Minibinder design against a Lentisphaerota phosphoesterase domain protein

The target was a calcineurin-like phosphoesterase domain-containing protein from unclassified Lentisphaerota, or possibly one domain of it. The site was a mostly helical surface of hydrophobic and basic side chains.

Target sequence: MNHDNYILIADSHLRQGEEGPFFEMLDRILQYRPAGVLFLGDIFELWIALDGYESDIHSRFLQWCREAKKQFEVGFIVGNHEFYIIRRYADAFTWITEYQHILEKPCVLLLHGDLLNLADKGYFVLRRFLRHPITRFLLKITGYSIGPKVANYVLMSLKPKNLQFKRSLPMPYLEQFSKQSAGNRFKKIFAGHFHHHHELDFSGGVPCEILPAWGTAGQIVLLQPDLKSECGPWQELLK

Starting binder, with 69 residues and three helices: MTEEEVLEYLEKYAKYIKKLKEVGDDDEKSFKILRKMNKALEEMYEKYGPENIPEIDEQFEKILEKYEN

In silico complex, binder last:
């Protein structure tokens, strides 16, 4: 029996050796048969999609996506911990983007959430640093020689911003984005990145729902065709 | 942006890559070099206008494709 809802997942930050429960959930999703599964970024603690920078968890995930997309929609929004996936693995997904995606039924906007504060120029340049064609080119031709140093720089540079958002939401920027989105065809905004579940309704703006981090509880959001959503552990929701 | 300008930035980044290899496992020195590389990108975007970033990155992509394998 097929379900007509979508499964939204974000911020699992998977590392090699900790992936078991996540892949158990992925197997359950295949049995559940949703309308789609939509990954809203930072599924991996770090993914640099170049030879010599990947591990078995990345190839297992890609294989799952290739099999799942034969049955339902598999969408992936690249988080701020994931790099170069589109150029190498776009064919593993129904769709993949570095920015945002509009789901059509229900009509909602999906994004990771790391780009909501446009005034943080330091973050934008850092985000572009690893994504720049020169950087990718040099990492590709140098292989393992500098990869760990670059990975460590990125992770350490992101850490202060990630901790800040875990303590409190950037409410002025969320409100601005919600209000600037008014008049668009989508009726609700879903984002990850901030790691705590919130439902936000700003007067005159488009409602926003922030996904929890997948975490140890395996938290997901189920999205119904009528825009109703339910948040909880995947073991409870995917029955 | 010209191919000569792209190669100029590539050469600048290559010098930083060489320094990163030379400092070995010293995280503090590595972080300083990587910060300089990030700063160089910031200066490039400021020079050509941040509103032009998608076009600039596409031009880099096209030119660098000539030198991949």
């Amino acid at each position: 029996m097929n379900h007509d809802n979508y499964i939204l997942i974000a911020d699992s930050h998977l590392r090699q050796g900790e992936e078991g429960p996540f892949f158990e959930m992925l197997d359950r999703i295949l049995q559940y048969r949703p309308a789609g599964v939509l990954f809203l970024g930072d599924i991996f603690e770090l993914w640099i999609a170049l030879d010599g920078y990947e591990s078995d968890i990345h190839s297992r995930f890609l294989q799952w996506c290739r099999e799942a997309k034969k049955q339902f929609e598999v969408g992936f929004i690249v988080g701020n911990h994931e790099f170069y996936i589109i150029r190498r693995y776009a064919d593993a997904f129904t769709w993949i983007t570095e920015y945002q995606h509009i789901l059509e039924k229900p009509c909602v906007l999906l994004l990771h959430g790391d780009l909501l504060n446009l005034a943080d120029k330091g973050y934008f340049v850092l985000r572009r640093f690893l994504r720049h064609p020169i950087t990718r080119f040099l990492l590709k031709i140098t292989g393992y020689s500098i990869g760990p140093k670059v990975a460590n720089y990125v992770l350490m540079s992101l850490k202060p911003k990630n901790l800040q958002f875990k303590r409190s939401l950037p409410m002025p920027y969320l409100e601005q984005f919600s209000k600037q989105s008014a008049g668009n065809r989508f009726k609700k905004i879903f984002a990850g990145h901030f790691h705590h579940h919130h439902e936000l309704d700003f007067s005159g703006g488009v409602p926003c729902e922030i996904l929890p981090a997948w975490g140890t509880a395996g938290q997901i959001v189920l999205l119904q065709p009528d825009l109703k959503s339910e948040c909880g552990p995947w073991q409870e929701l995917l029955k | 942006m010209t191919e000569e300008e792209v190669l100029e930035y590539l050469e600048k980044y290559a010098k930083y890559i060489k320094k990163l290899k030379e400092v070995g496992d010293d995280d503090e020195k590595s972080f300083k070099i990587l910060r300089k590389m990030n700063k160089a990108l910031e200066e490039m975007y400021e020079k050509y206008g941040p509103e032009n970033i998608p076009e600039i990155d596409e031009q880099f992509e096209k030119i660098l494709e000539k030198y991949e394998n």

Every structure and effect on binding here is a prediction model's presumably reasonable guess, and none was measured.

Initially, binder helix 1 lay against target Ile134, Leu138, Ile146 and Lys149. Helix 2 covered the area around target Phe129 and Tyr153, and helix 3 crossed target Pro133, Ile134 and Phe137, pairing its acidic side chains with nearby basic ones. Each candidate was made from the running best and compared with it.

The candidate p.Asn69Asp was predicted to bind about as well as the start and was not kept. Neither amide nor acid made steady contact from this terminal position, which probably explained the indifference to charge.

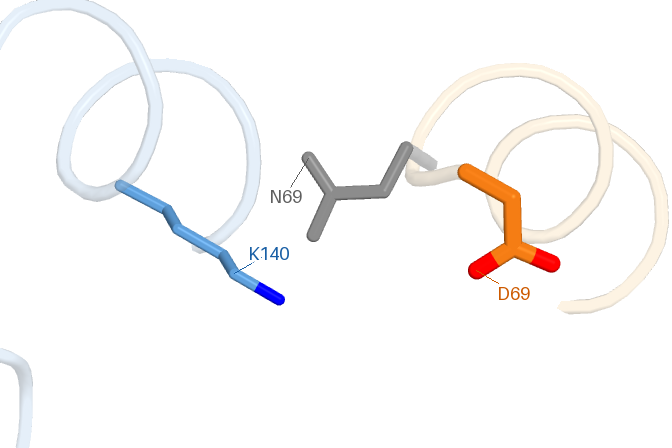
The p.Asn69Asp swap and target Lys140, with the old side chain gray, the new one orange and the target blue. Dashes in these pictures mark polar contacts in a single prediction; only those that persist from model to model count as bonds in the text.

With p.Leu10Phe/p.Asp57Tyr, the modelled interaction got weaker. Binder Leu10 had touched target Ile134, while binder Asp57 had formed a salt bridge with target Arg128 and rested against Pro133. The candidate could not be placed reliably, so added bulk and lost charge were only possible causes.

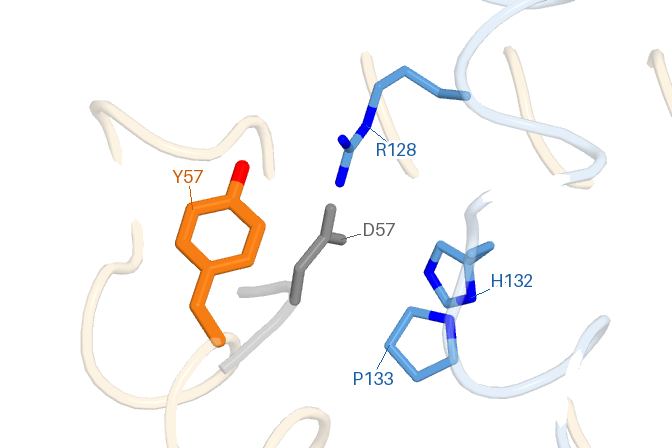
The p.Asp57Tyr swap overlaid on the earlier pose, with target Arg128, His132 and Pro133.

The helix 2 swap p.Asn38Ala was predicted to strengthen binding and became the running best. Both side chains lay against target Phe129, but a small, helix-favoring methyl group plausibly suited that ring better than a polar amide. Binder Arg35 gained contact with target Tyr153 and binder Glu42 formed a salt bridge with target Arg128, although binder Ile17 lost target Leu138.

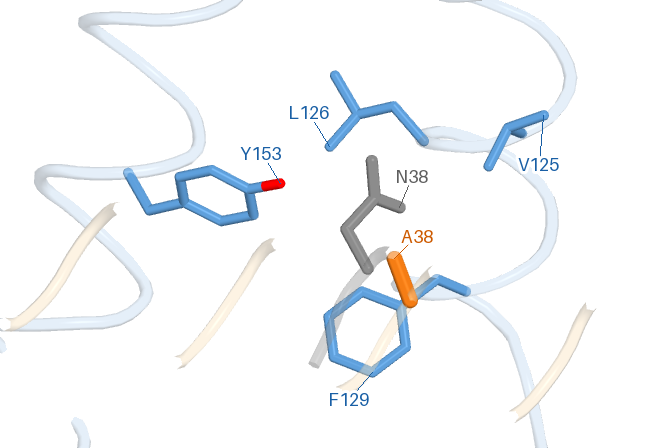
The p.Asn38Ala swap with target Val125, Leu126, Phe129 and Tyr153.

Next, p.Asp57Asn was predicted to bind far worse. In the running best, this helix 3 aspartate was hydrogen-bonded to target His132; with asparagine, no reliable complex emerged. Since the side chains are similar in size, the charge or hydrogen-bond accepting ability of the carboxylate seemed important.

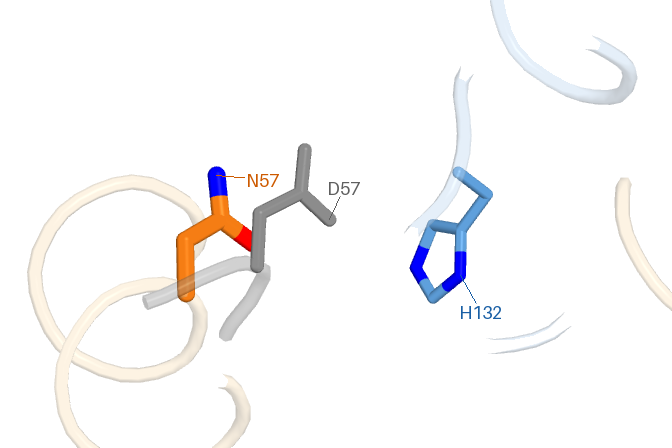
The p.Asp57Asn swap superimposed on the earlier pose, with target His132.

The combination p.Phe31Tyr/p.Leu64Val/p.Glu65Asp made the modelled interaction much weaker. Binder Tyr31 kept target Tyr153 and added Asn152 and Met156, and binder Asp65 preserved the salt bridge to target Arg87. Binder Leu64 had spanned target Pro133, Ile134 and Phe137, whereas valine reached only Phe137. Binder Leu20 also lost its packing against target Lys149. Thinner hydrophobic coverage was a plausible cause, but no swap was isolated.

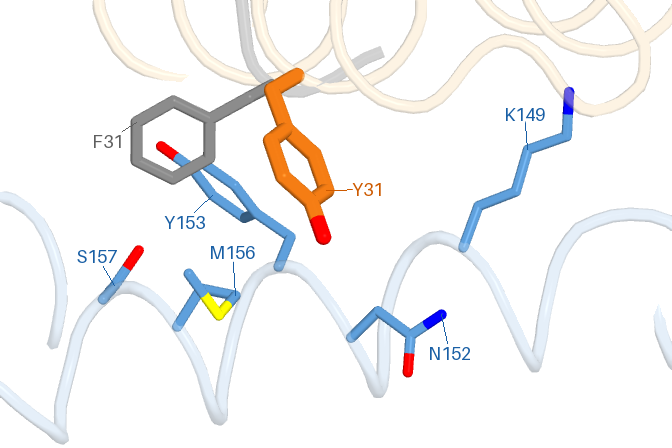
The p.Phe31Tyr swap with target Asn152, Tyr153, Met156 and neighbors.

On its own, p.Leu64Trp was predicted to weaken binding greatly. Tryptophan met target Phe137 and Ile141, leaving Pro133 and Ile134, and the binder shifted. Binder Tyr13 gave up target Ile134 for hydrogen bonds to Thr142 and the Leu138 backbone, while binder Lys21 and Met37 lost their packing. The large ring apparently did not fit the original arrangement.

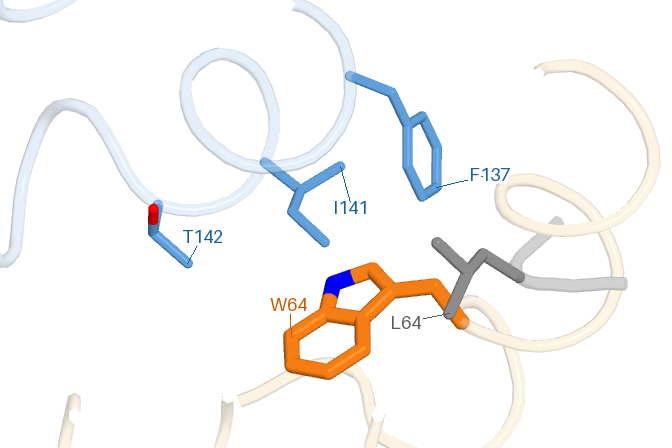
The p.Leu64Trp swap with target Phe137, Ile141 and Thr142, the old binder overlaid on the new pose.

The candidate p.Glu42Thr/p.Leu64Ala/p.Glu65Asp was predicted to bind far more weakly. It removed the charge paired with target Arg128, cut back the leucine over target Ile134 and Phe137, and shortened the acid facing target Arg87. Any of these could have contributed, and the modelled placement was too uncertain to interpret.

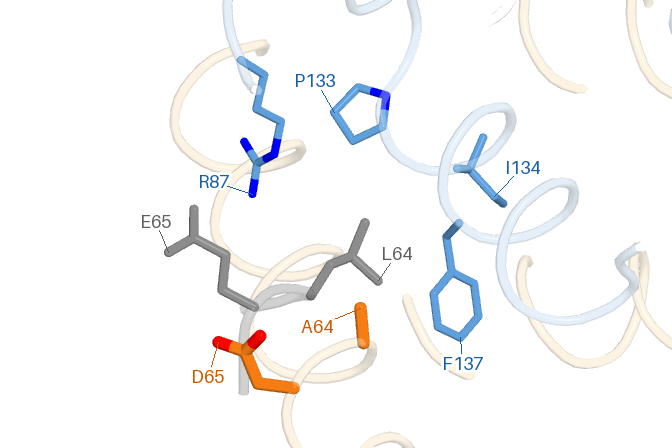
The p.Leu64Ala/p.Glu65Asp swaps with target Arg87, Pro133, Ile134 and Phe137.

With p.Ile17Val/p.Asp27Asn, the modelled interaction got stronger, and both swaps were carried forward. In helix 1, valine retained target Ile146 and regained Leu138, perhaps fitting between them more comfortably than isoleucine. In helix 2, asparagine kept the aspartate's hydrogen bond to target Asn152 without its charge. Their contributions could not be separated.

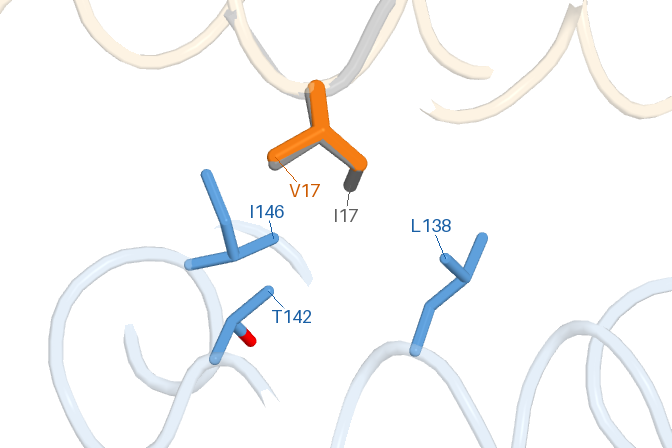
The p.Ile17Val swap with target Leu138, Thr142 and Ile146.

In helix 1, p.Lys21Ile was predicted to bind more tightly and joined the running best. Lysine had by then settled against target Ser145, and isoleucine did the same, so the contacts did not explain the gain. Removing a positive charge near a basic surface may have helped.

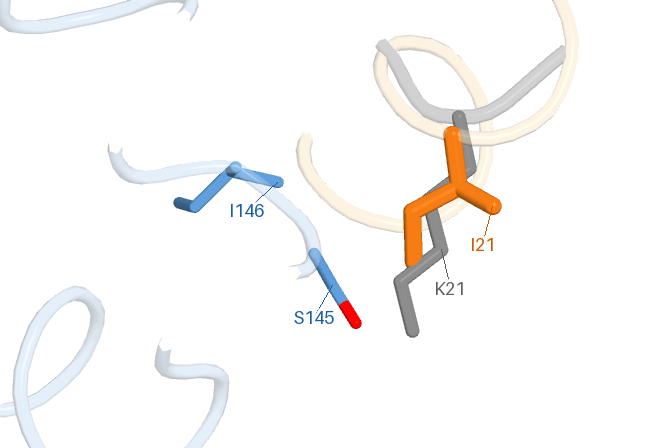
The p.Lys21Ile swap with target Ser145 and Ile146.

The combination p.Ala14Met/p.Arg35Asp/p.Ile53Ala was predicted to bind better and was kept whole. Binder Met14 reached the hydrophobic target Ile141, where alanine had made no steady contact. Binder Asp35 replaced arginine's packing against target Tyr153 with a hydrogen bond. In helix 3, Ala53 gave up a glancing contact with target Arg128, and binder Leu64 lost target Pro133. Either new interaction might have accounted for the gain, but no swap was tested alone.

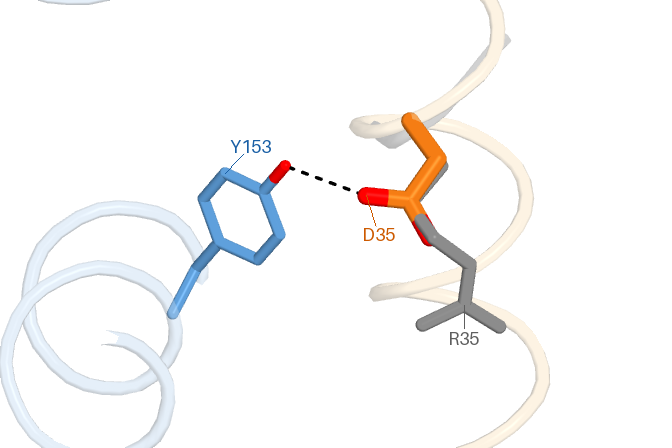
The p.Arg35Asp swap with target Tyr153.

After p.Leu10Trp, the modelled interaction was far weaker. This helix 1 leucine had touched target Ile134 and Phe137, and tryptophan added Leu138 and Ile141. New polar contacts appeared elsewhere, but binder Tyr67 lost target Phe137 and binder Glu61 stopped packing against target Arg87. The ring may have crowded the interface even while touching more of it.

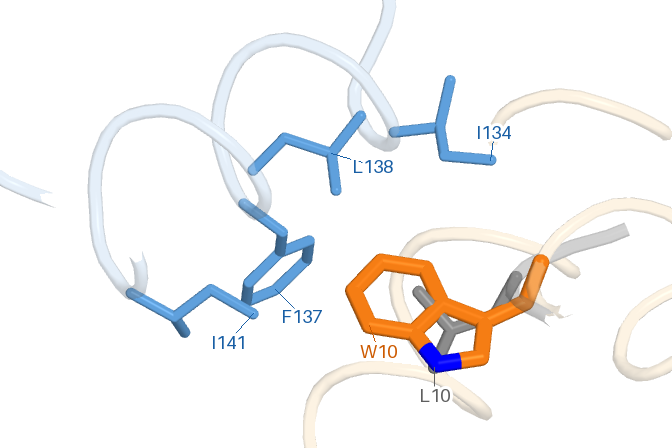
The p.Leu10Trp swap with target Ile134, Phe137, Leu138 and Ile141.

The helix 3 charge reversal p.Glu61Lys left predicted binding about the same and was not adopted. Lysine still lay against target Arg87 and Pro133 but could not form the salt bridge. Binder Glu65 paired with target Arg87 instead, which may have compensated.

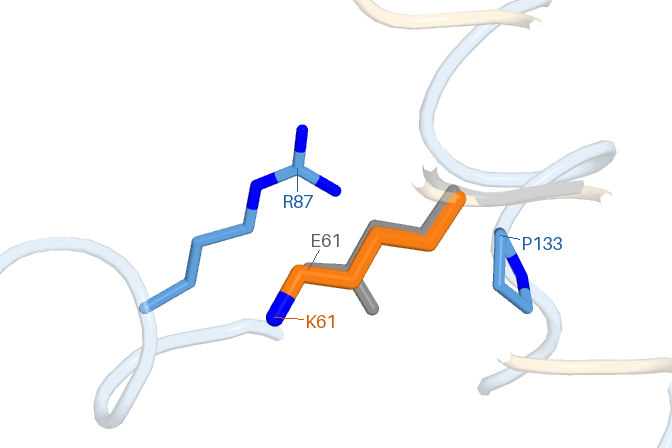
The p.Glu61Lys swap with target Arg87 and Pro133.

The pair p.Tyr13Val/p.Asn27Leu was predicted to bind much worse. Binder Val13 still touched target Ile134 and Leu138, though with a smaller side chain, while binder Leu27 only grazed target Asn152 and could not hydrogen-bond to it. Binder Met14 also lost target Ile141. Losing the ring, the hydrogen bond or both probably outweighed packing gained elsewhere.

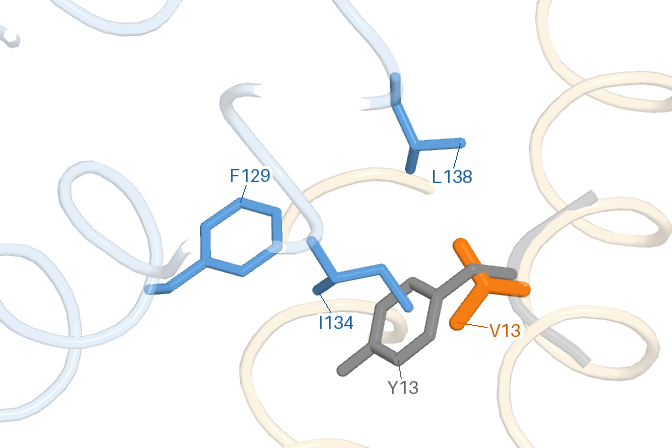
The p.Tyr13Val swap with target Phe129, Ile134 and Leu138.

With p.Phe60Tyr, the modelled interaction was essentially unchanged, and phenylalanine stayed. Either ring on helix 3 covered target His132, Pro133 and Ile134, suggesting that the hydroxyl was tolerated but added little.

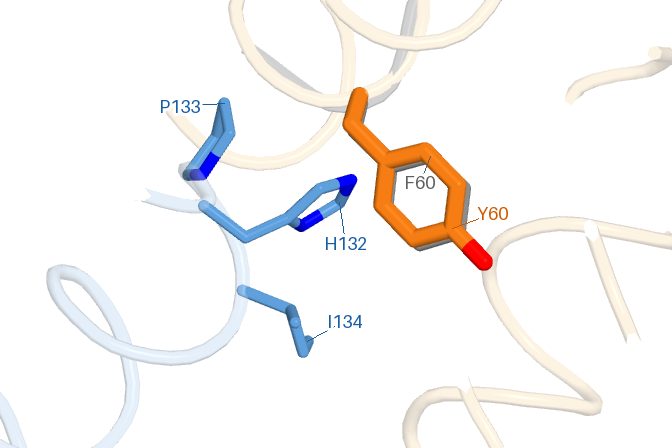
The p.Phe60Tyr swap with target His132, Pro133 and Ile134.

Together, p.Leu10Phe/p.Leu20Asp/p.Leu34Phe were predicted to weaken binding. Binder Phe10 spread onto target Leu138 and Ile141, while binder Met14 moved from Ile141 to Leu138 on the target. Binder Asp20 kept the backbone hydrogen bond to target Lys149 but traded packing against it for a salt bridge. Binder Phe34 left target Phe129 for Lys149 and Val150, and binder Asn27 lost its hydrogen bond. The larger rings may have disturbed the fit, though the aspartate could also have been responsible.

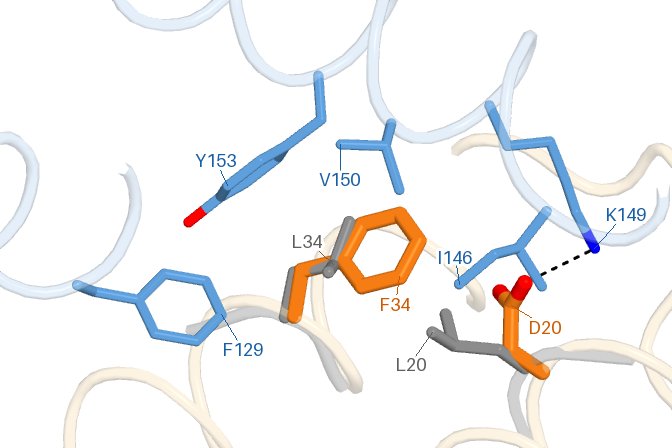
The p.Leu20Asp/p.Leu34Phe swaps with target Phe129, Ile146, Lys149, Val150 and Tyr153.

In helix 2, p.Leu34Val/p.Leu41His/p.Glu42Gln was predicted to bind far more weakly. Binder Val34 kept target Tyr153 but lost Phe129. Binder His41 placed a more polar group against the same target residues as leucine, Arg128, Phe129 and His132. Binder Gln42 retained target Val125 but lost the salt bridge to Arg128. Both poorer packing and lost charge pairing were plausible causes.

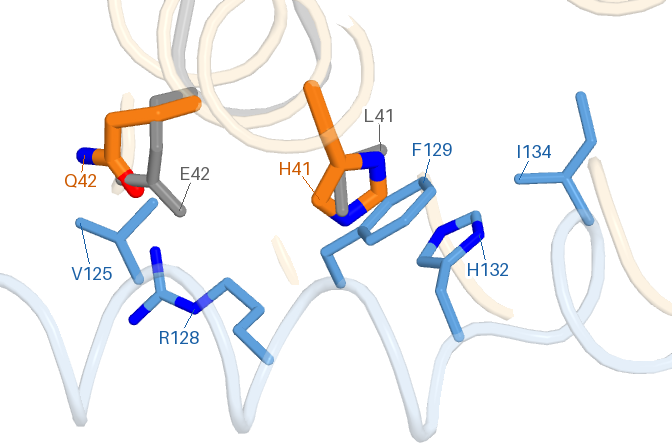
The p.Leu41His/p.Glu42Gln swaps with target Val125, Arg128, Phe129 and His132.

The best design overall carried p.Ala14Met/p.Ile17Val/p.Lys21Ile/p.Asp27Asn/p.Arg35Asp/p.Asn38Ala/p.Ile53Ala. It was predicted to bind far better than the start, with a confidently modelled interface.

Final sequence: MTEEEVLEYLEKYMKYVKKLIEVGDDNEKSFKILDKMAKALEEMYEKYGPENAPEIDEQFEKILEKYEN

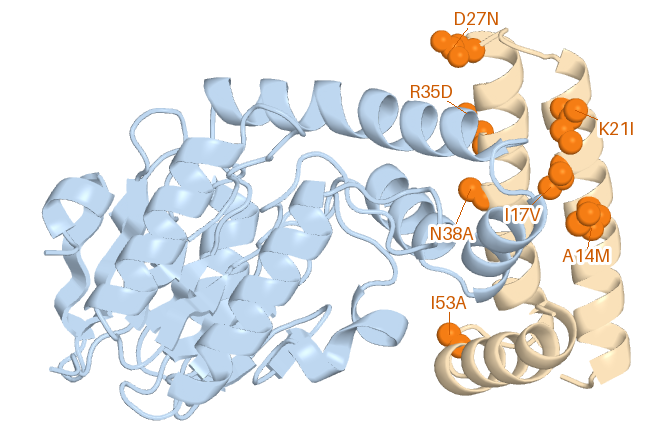
The final complex, with the target pale blue, the binder pale orange and side chains differing from the start as orange spheres.

The predictions favored closely fitted hydrophobic side chains along all three binder helices. In helix 1, Leu10, Tyr13, Met14, Val17 and Leu20 covered the target's nonpolar strip from Ile134 to Ile146. In helix 2, Leu34, Met37, Ala38 and Leu41 surrounded target Phe129, with binder Phe31 against target Tyr153. Helix 3 supplied Leu64 and an aromatic ring at position 60, either phenylalanine or tyrosine. Alanine at binder position 38 and isoleucine at 21 were individually supported, while the other retained swaps were supported only in groups.

Around that core, the predictions favored acids and hydrogen-bonding groups: binder Asp57 for target His132, binder Glu42 for target Arg128, binder Asn27 for target Asn152 and binder Asp35 for target Tyr153. Binder Glu68 paired with target Arg87, Arg136 and Lys140 but was never varied, and binder positions 61 and 69 tolerated a change in charge. The predictions argued most directly against tryptophan at binder position 10 or 64 and against neutralizing Asp57. Less certainly, they disfavored phenylalanine at 10, smaller side chains at 13 or 64, replacing the leucines at 34 and 41, and removing the acid at 42.